User: How can an antibody grip a small, partly helical surface where oily side chains sit among charges of both signs? The target is a PepSY domain-containing protein from Bradyrhizobium.

Target: MNPHALIHKLAAFKGWQLIKAIDDIKSIVEPLGYSVNVTGGLVNVGSIDNEPTRLNVRIDADSIIKSFSIG

Starting antibody Fv: VH: EVQLVESGGGLVQPGGSLRLSCAASGFTFSDYYMHWVRQSPGKGLEWVARINPAFGIARYADSVKGRFTISADTSKNTAYLQMNSLRAEDTAIYYCSRDTSGESPYLDYWGQGTLVTVSS VL: DIQMTQSPILLSASVGDRVTITCRASQDFNRYLAWYQQRTNGSPRLLIYSVSNLASGVPSRFSGSRSGTDFTLTISSLQPEDEADYYCQQQSPRTITFGAGTKVEIK

Predicted starting complex, target first:
Amino acid sequence: MNPHALIHKLAAFKGWQLIKAIDDIKSIVEPLGYSVNVTGGLVNVGSIDNEPTRLNVRIDADSIIKSFSIG
Amino acid sequence: EVQLVESGGGLVQPGGSLRLSCAASGFTFSDYYMHWVRQSPGKGLEWVARINPAFGIARYADSVKGRFTISADTSKNTAYLQMNSLRAEDTAIYYCSRDTSGESPYLDYWGQGTLVTVSS
Amino acid sequence: DIQMTQSPILLSASVGDRVTITCRASQDFNRYLAWYQQRTNGSPRLLIYSVSNLASGVPSRFSGSRSGTDFTLTISSLQPEDEADYYCQQQSPRTITFGAGTKVEIK
Repeated sequence: MNPHALIHKLAAFKGWQLIKAIDDIKSIVEPLGYSVNVTGGLVNVGSIDNEPTRLNVRIDADSIIKSFSIG
Repeated sequence: EVQLVESGGGLVQPGGSLRLSCAASGFTFSDYYMHWVRQSPGKGLEWVARINPAFGIARYADSVKGRFTISADTSKNTAYLQMNSLRAEDTAIYYCSRDTSGESPYLDYWGQGTLVTVSS
Repeated sequence: DIQMTQSPILLSASVGDRVTITCRASQDFNRYLAWYQQRTNGSPRLLIYSVSNLASGVPSRFSGSRSGTDFTLTISSLQPEDEADYYCQQQSPRTITFGAGTKVEIK
């Protein structure tokens, strides 16, 4: 599955509490060779590297999923 | 109006099988996790399984892993619990419940329950 | 996984009394705790979500609070219709755990 199709599929998780969705997100993407990285909330956006097999899950301060990116 | 209606309970012998259904109406079925929760006199409420109908992703309590299978048919707005290798300790009222998306974790609507009795 | 210790198991009180039920999480604490009411022969009903938020239609005499891993449901003035079983519930990424329940009786 190409990265754009994957991100589009994962859009169904936007607005969910991270704790409800995180295990399901991992079960979708880890078999495809992706690692999962959670960013945002109380965690600063440290590294500006680009990892082609890293799924970034951005959350807000209430741990609500806001967006997905690969890199 | 949100409605959840369980069916398929009954009397079954140990080692037997039973399939429960949860017919849902009044909401977009694929937008919600669906859960099975059971209740017995000795154990109170016990979570059994959940499914994400949009992805078909299921999770199970350790007590039922390998014996029970939760599934969903989004064309019929129905969740199922296939129960195999039933044991006396599986005797309970089985409720289905829905879990809201994008909000705090909670089970906001529950069905009336269906009784499963596992006895010789 | 999280174990929930709920106390008391049985509570007998008079109409108008202030009633407190406690739920303690054993290994983890999660501010996404819910409380449910179940009247005799009824299905569970959501009372409180996210520790302290009242569900729709729940009377304001119900409240929830937290101190560390101790979570509390309070009924400020017990009414006859509050005679029921009460359960706390917490969630991890993989599982949901309920407390053992508290039976509230009107004496």

Advisor: It has to cover nonpolar surface without leaving buried charges unpaired. Structures and binding changes here all come from computational prediction, with nothing measured in a lab. Antibody residues carry HC or LC for heavy or light chain, and unlabelled residues are the target's. Numbering runs sequentially along each chain.

User: Call the running best design the reference. What do HC P105L, LC R31I and LC Y32G do in the first round?

Advisor: The old residues, in CDR-H3 and CDR-L1, have no assignable contacts, since the starting design has no reliable placement on the target. The variant is a poorer predicted binder. It also lacks a reliable placement, so contacts cannot explain the decline. The start remains the reference.

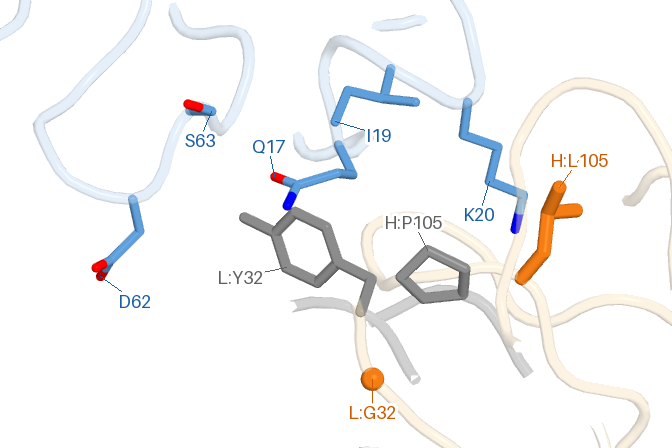
LC Y32G and HC P105L near target Gln17, Ile19 and Lys20, with old side chains gray, new ones orange and target residues blue. Each close-up shows one of several predicted models, with close polar atoms joined by dashes; a bond that most other predictions lack is treated as absent in the text.

User: What about HC R50H, HC D99N and LC S92A?

Advisor: These sit in CDR-H2, CDR-H3 and CDR-L3, again without known partners. The result is a poorer predicted binder and is dropped. Two charged side chains are replaced, but the position on the target stays too uncertain to say whether that matters.

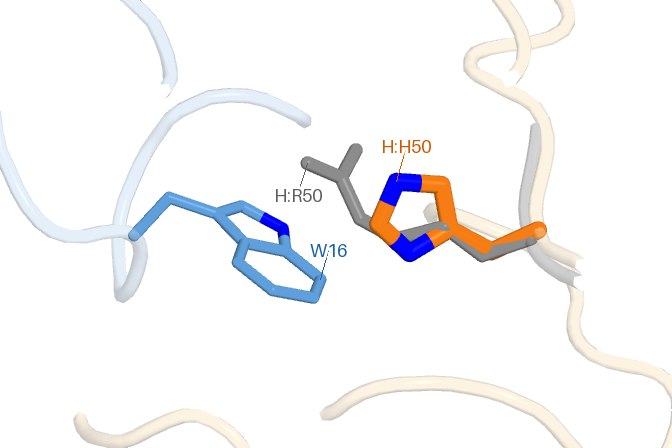
HC R50H near target Trp16, with the old binder laid onto the new pose.

User: And HC I57L with HC G102K?

Advisor: Neither old residue, in CDR-H2 and CDR-H3 respectively, has dependable contacts. This pair gives a better predicted binder and becomes the reference. A defined pose emerges, with HC Leu57 against Asp24, Ser27 and Ile28 on a helix, and HC Lys102 against Gly15 and Trp16 in a loop. A differently branched side chain and lysine's long carbon stem may supply two footholds, though their contributions cannot be separated.

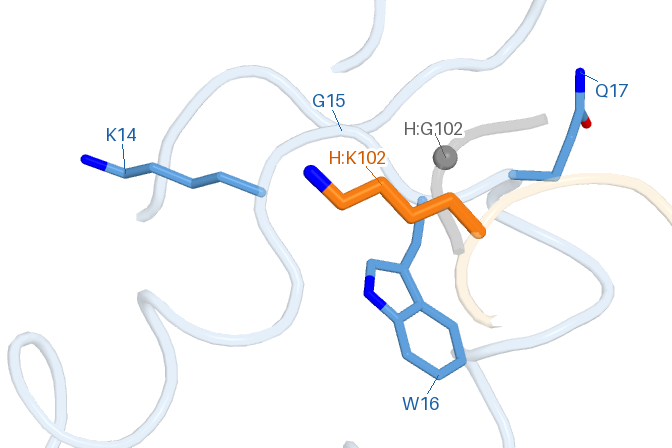
HC G102K beside target Lys14, Gly15, Trp16 and Gln17.

User: How does HC F55G with HC L57F fare?

Advisor: In CDR-H2, HC Phe55 lies against Lys9, Phe13 and Ile28, while HC Leu57 covers Asp24, Ser27 and Ile28. Changing both makes a far poorer predicted binder, so both stay. The defined pose disappears. Glycine probably empties a hydrophobic contact, and phenylalanine may be too bulky where leucine fits.

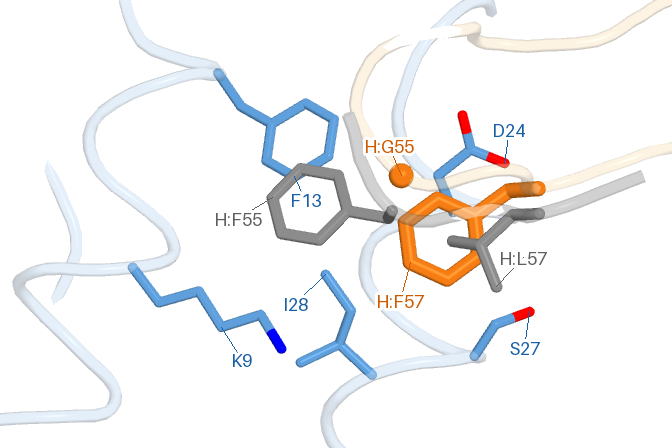
HC F55G and HC L57F with target Lys9, Phe13, Asp24, Ser27 and Ile28.

User: The next round combines HC Y33R, HC S101L and HC S104L.

Advisor: HC Tyr33 in CDR-H1 rests on Trp16 and Lys20 and hydrogen-bonds to Asp24. In CDR-H3, HC Ser101 meets Trp16 and HC Ser104 grazes Lys20. The variant is a comparable predicted binder, and the reference holds.

HC Arg33 keeps the packing, bonds to the Lys20 backbone and forms a salt bridge with Asp24. HC Leu101 only brushes Lys20, while the HC Leu104 backbone bonds to it. Elsewhere HC Arg50 pairs with Asp23 and HC Pro105 settles against Lys20, but HC Arg59 loses its bridge to Asp24. Gains and losses plausibly cancel.

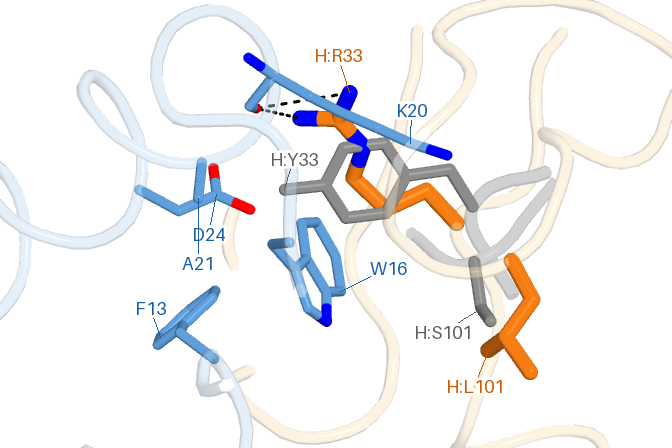
HC Y33R and HC S101L among target Phe13, Trp16, Lys20, Ala21 and Asp24.

User: What comes of HC A54L and LC R31M?

Advisor: Neither HC Ala54 in CDR-H2 nor LC Arg31 touches the target consistently. The variant is a better predicted binder, and both changes carry forward. HC Leu54 just reaches Ala12, while LC Met31 makes no lasting contact. Extra nonpolar coverage may help, but so light a touch explains little.

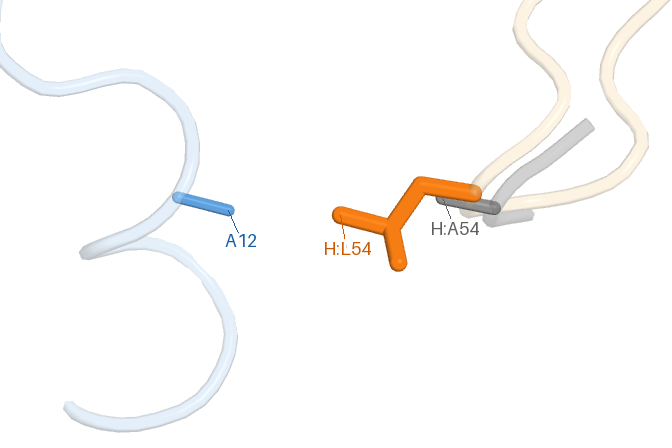
HC A54L beside target Ala12.

User: What about HC D31E, HC Y106V and LC P93D?

Advisor: HC Asp31 in CDR-H1 skims Trp16, HC Tyr106 in CDR-H3 skims Lys20, and LC Pro93 in CDR-L3 sits on Ile19 and Ile22. This is a poorer predicted binder and is set aside. HC Glu31 still skims Trp16, HC Val106 loses contact, and LC Asp93 retains only Ile19. LC Arg94 also stops resting on Asp23. A carboxylate likely suits two isoleucines less well than proline does, although any of the changes could contribute.

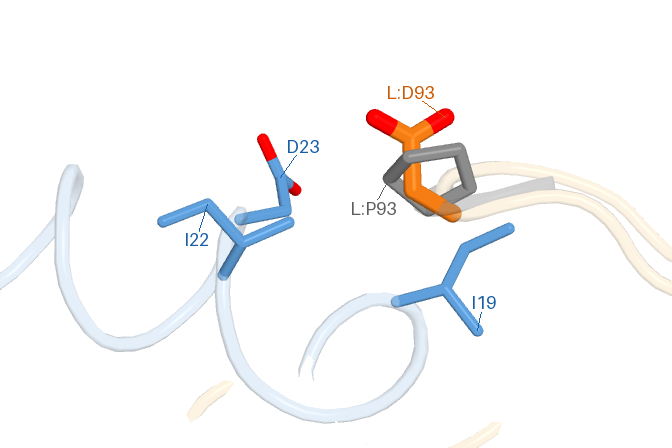
LC P93D with target Ile19, Ile22 and Asp23.

User: Suppose CDR-H3 takes HC E103V, HC S104Q and HC P105F.

Advisor: The old contacts are faint: HC Glu103 with Gln17, and HC Ser104 and HC Pro105 with Lys20. A better predicted binder results, and it becomes the reference. HC Val103 lies against Gln17, HC Phe105 lies against Lys20, and backbone hydrogen bonds link HC Val103 to Lys20 and HC Gln104 to both. This closer fit seems to outweigh losing the HC Arg59 bridge to Asp23 and the LC Tyr32 contacts with Gln17 and Ile19. The credit belongs to the trio jointly.

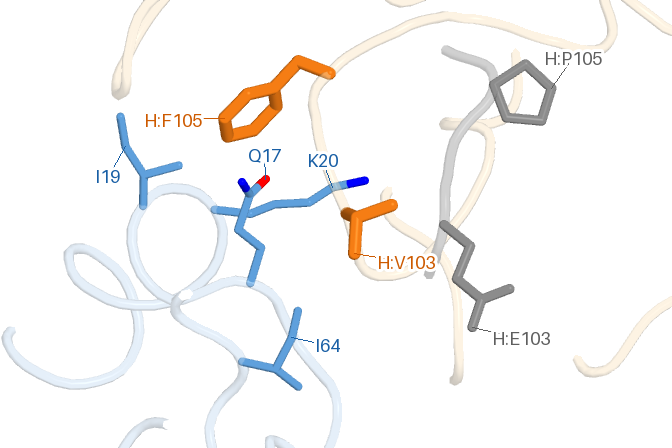
HC E103V and HC P105F near target Gln17, Ile19, Lys20 and Ile64, with the old binder laid onto the new pose.

User: What does HC N52D do alone?

Advisor: HC Asn52 in CDR-H2 hydrogen-bonds to Asp24. With aspartate the design is a poorer predicted binder, so asparagine stays. HC Asp52 merely grazes Phe13. HC Leu54 gains contacts with Lys9 and HC Phe55 trades Ala12 for Leu10, while HC Tyr33 lets go of Lys20. Replacing a hydrogen-bond donor with a negative charge probably repels Asp24 and shifts the interface.

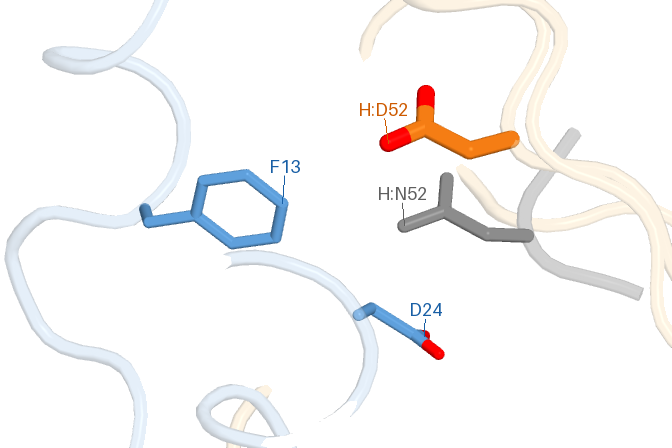
HC N52D with target Phe13 and Asp24.

User: And HC D31Y?

Advisor: HC Asp31 has only a glancing contact with Trp16. Tyrosine makes a far poorer predicted binder and is not kept. It touches Trp16 just as lightly, while HC Phe55 loses Ala12 and HC Arg59 loses its bond to the Asp23 backbone. The effect may be indirect, as the local contacts do not explain its size.

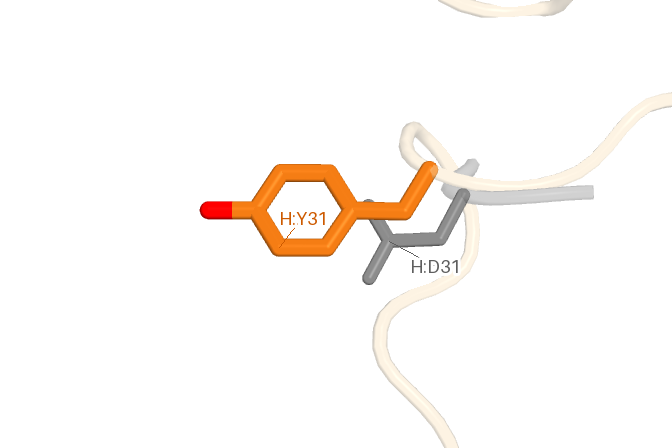
HC D31Y, with no target residue close enough to draw.

User: What happens with HC R50Y and HC L57P?

Advisor: HC Arg50 forms a salt bridge with Asp24, and HC Leu57 rests on Asp24, Ser27 and Ile28. The round yields a far poorer predicted binder, leaving the reference in place. No trustworthy pose remains. Tyrosine cannot replace the positive charge, and proline may distort CDR-H2, so either could be responsible.

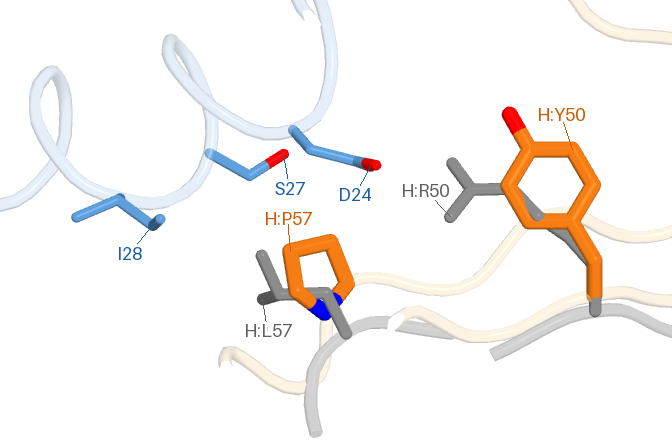
HC L57P and HC R50Y near target Asp24, Ser27 and Ile28.

User: How about HC V103R with HC Q104S?

Advisor: HC Val103 contacts Gln17 and bonds through its backbone to Lys20, while the HC Gln104 backbone bonds to both. The variant is a poorer predicted binder and is discarded. Both new residues keep their bonds to Lys20, and HC Arg103 reaches Ile64, but neither holds Gln17. That suggests Gln17 is worth more than the added contact.

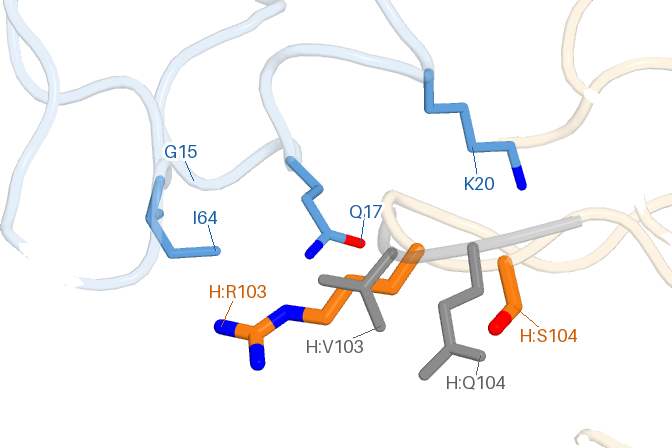
HC V103R and HC Q104S with target Gly15, Gln17, Lys20 and Ile64.

User: What if HC Y33F removes just a hydroxyl?

Advisor: HC Tyr33 lies against Trp16, Lys20 and Asp24, hydrogen-bonding to Asp24 and the Lys20 backbone. The phenylalanine version is a better predicted binder and takes over as the reference. HC Phe33 keeps Trp16 and Lys20 without either bond. Perhaps the hydroxyl does not repay the cost of shedding its water, especially as Asp24 has other partners.

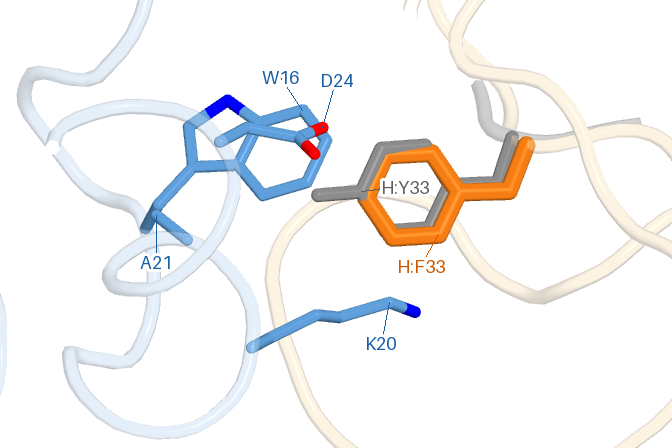
HC Y33F amid target Trp16, Lys20, Ala21 and Asp24.

User: What follows from HC N52D together with LC L33P?

Advisor: HC Asn52 bonds to Asp24, whereas LC Leu33 in CDR-L1 has no stable target contact. This far poorer predicted binder is rejected. It cannot be placed with confidence. Repulsion from Asp24 is plausible, and proline may also disturb the light-chain loop.

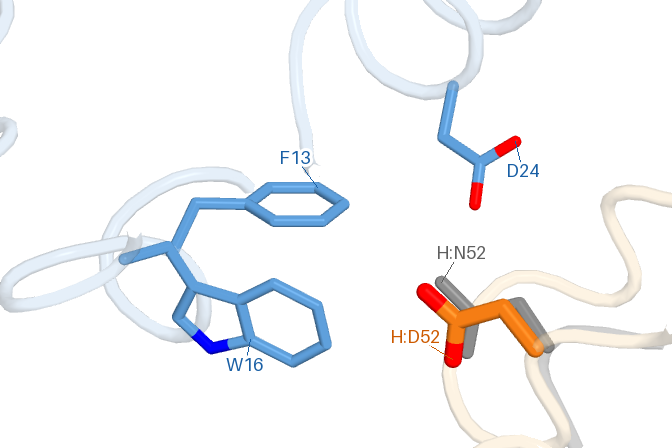
HC N52D near target Phe13, Trp16 and Asp24, with the variant laid onto the earlier design's pose.

User: And HC F33Y with LC V51T?

Advisor: HC Phe33 sits against Trp16 and Lys20, while LC Val51 in CDR-L2 makes no persistent contact. The pair gives a poorer predicted binder, and neither change is kept. HC Tyr33 regains both hydrogen bonds, and LC Thr51 stays unengaged. This agrees with the earlier preference for phenylalanine, though the light-chain change may contribute.

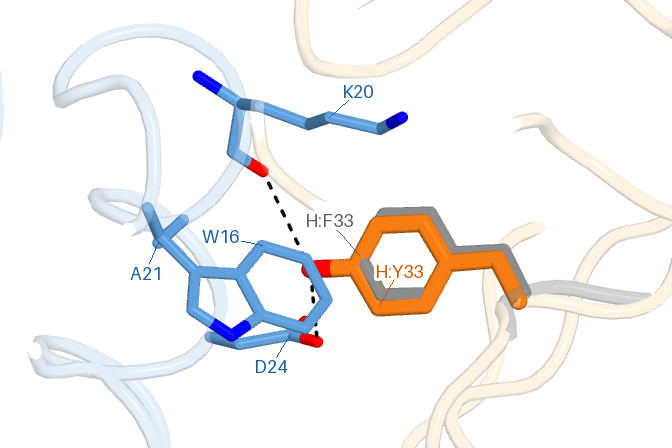
HC F33Y with target Trp16, Lys20, Ala21 and Asp24.

User: What does HC N52D alone do in the present reference?

Advisor: HC Asn52 still bonds to Asp24. The variant is a far poorer predicted binder, so the reference stands. The pose becomes unreliable even without the light-chain proline. The penalty is larger than with HC Tyr33 present, possibly because Asp24 now has one less partner to offset the repulsion.

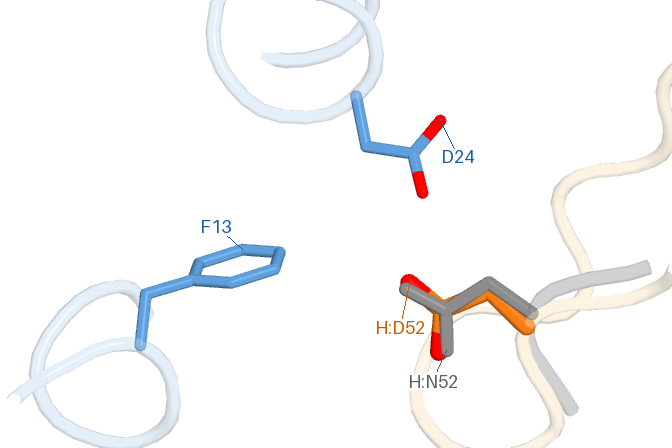
HC N52D beside target Phe13 and Asp24.

User: Which design comes out best overall?

Advisor: It carries HC Y33F, HC A54L, HC I57L, HC G102K, HC E103V, HC S104Q, HC P105F and LC R31M. It is a far better predicted binder than the start, with moderate confidence in its modelled interface.

Final design: VH: EVQLVESGGGLVQPGGSLRLSCAASGFTFSDYFMHWVRQSPGKGLEWVARINPLFGLARYADSVKGRFTISADTSKNTAYLQMNSLRAEDTAIYYCSRDTSKVQFYLDYWGQGTLVTVSS VL: DIQMTQSPILLSASVGDRVTITCRASQDFNMYLAWYQQRTNGSPRLLIYSVSNLASGVPSRFSGSRSGTDFTLTISSLQPEDEADYYCQQQSPRTITFGAGTKVEIK

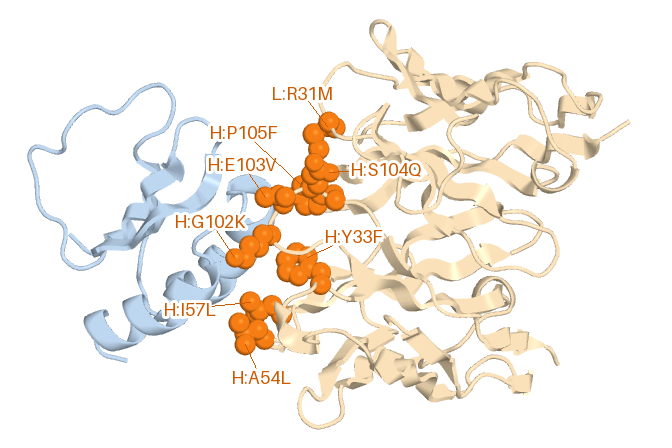
The final complex, with the target pale blue, the binder pale orange and side chains that differ from the start as orange spheres.

User: So what does this target want from a binder?

Advisor: The predictions favor nonpolar packing around well-partnered charges. HC Phe55 covers Lys9, Ala12, Phe13 and Ile28, HC Leu57 fits beside Ser27 and Ile28, and HC Phe33 offers Trp16 and Lys20 a plain aromatic ring. The acids take cations and donors: HC Arg50, HC Arg59 and HC Asn52 for Asp24, and LC Arg94 for Asp23. Lys20 takes a salt bridge from HC Asp99 and hydrogen bonds from HC Thr100 and the HC Gln104 backbone. HC Lys102, HC Val103 and HC Gln104 follow the loop from Gly15 to Gln17, while HC Phe105 and LC Pro93 give Ile19 nonpolar cover.

Single changes argue against aspartate at HC 52 and tyrosine at HC 31 or HC 33. Less directly, since the evidence comes from combined changes, the predictions favor keeping the ring at HC 55, the charge at HC 50, leucine at HC 57 and proline at LC 93, and not trading away the contacts with Gln17.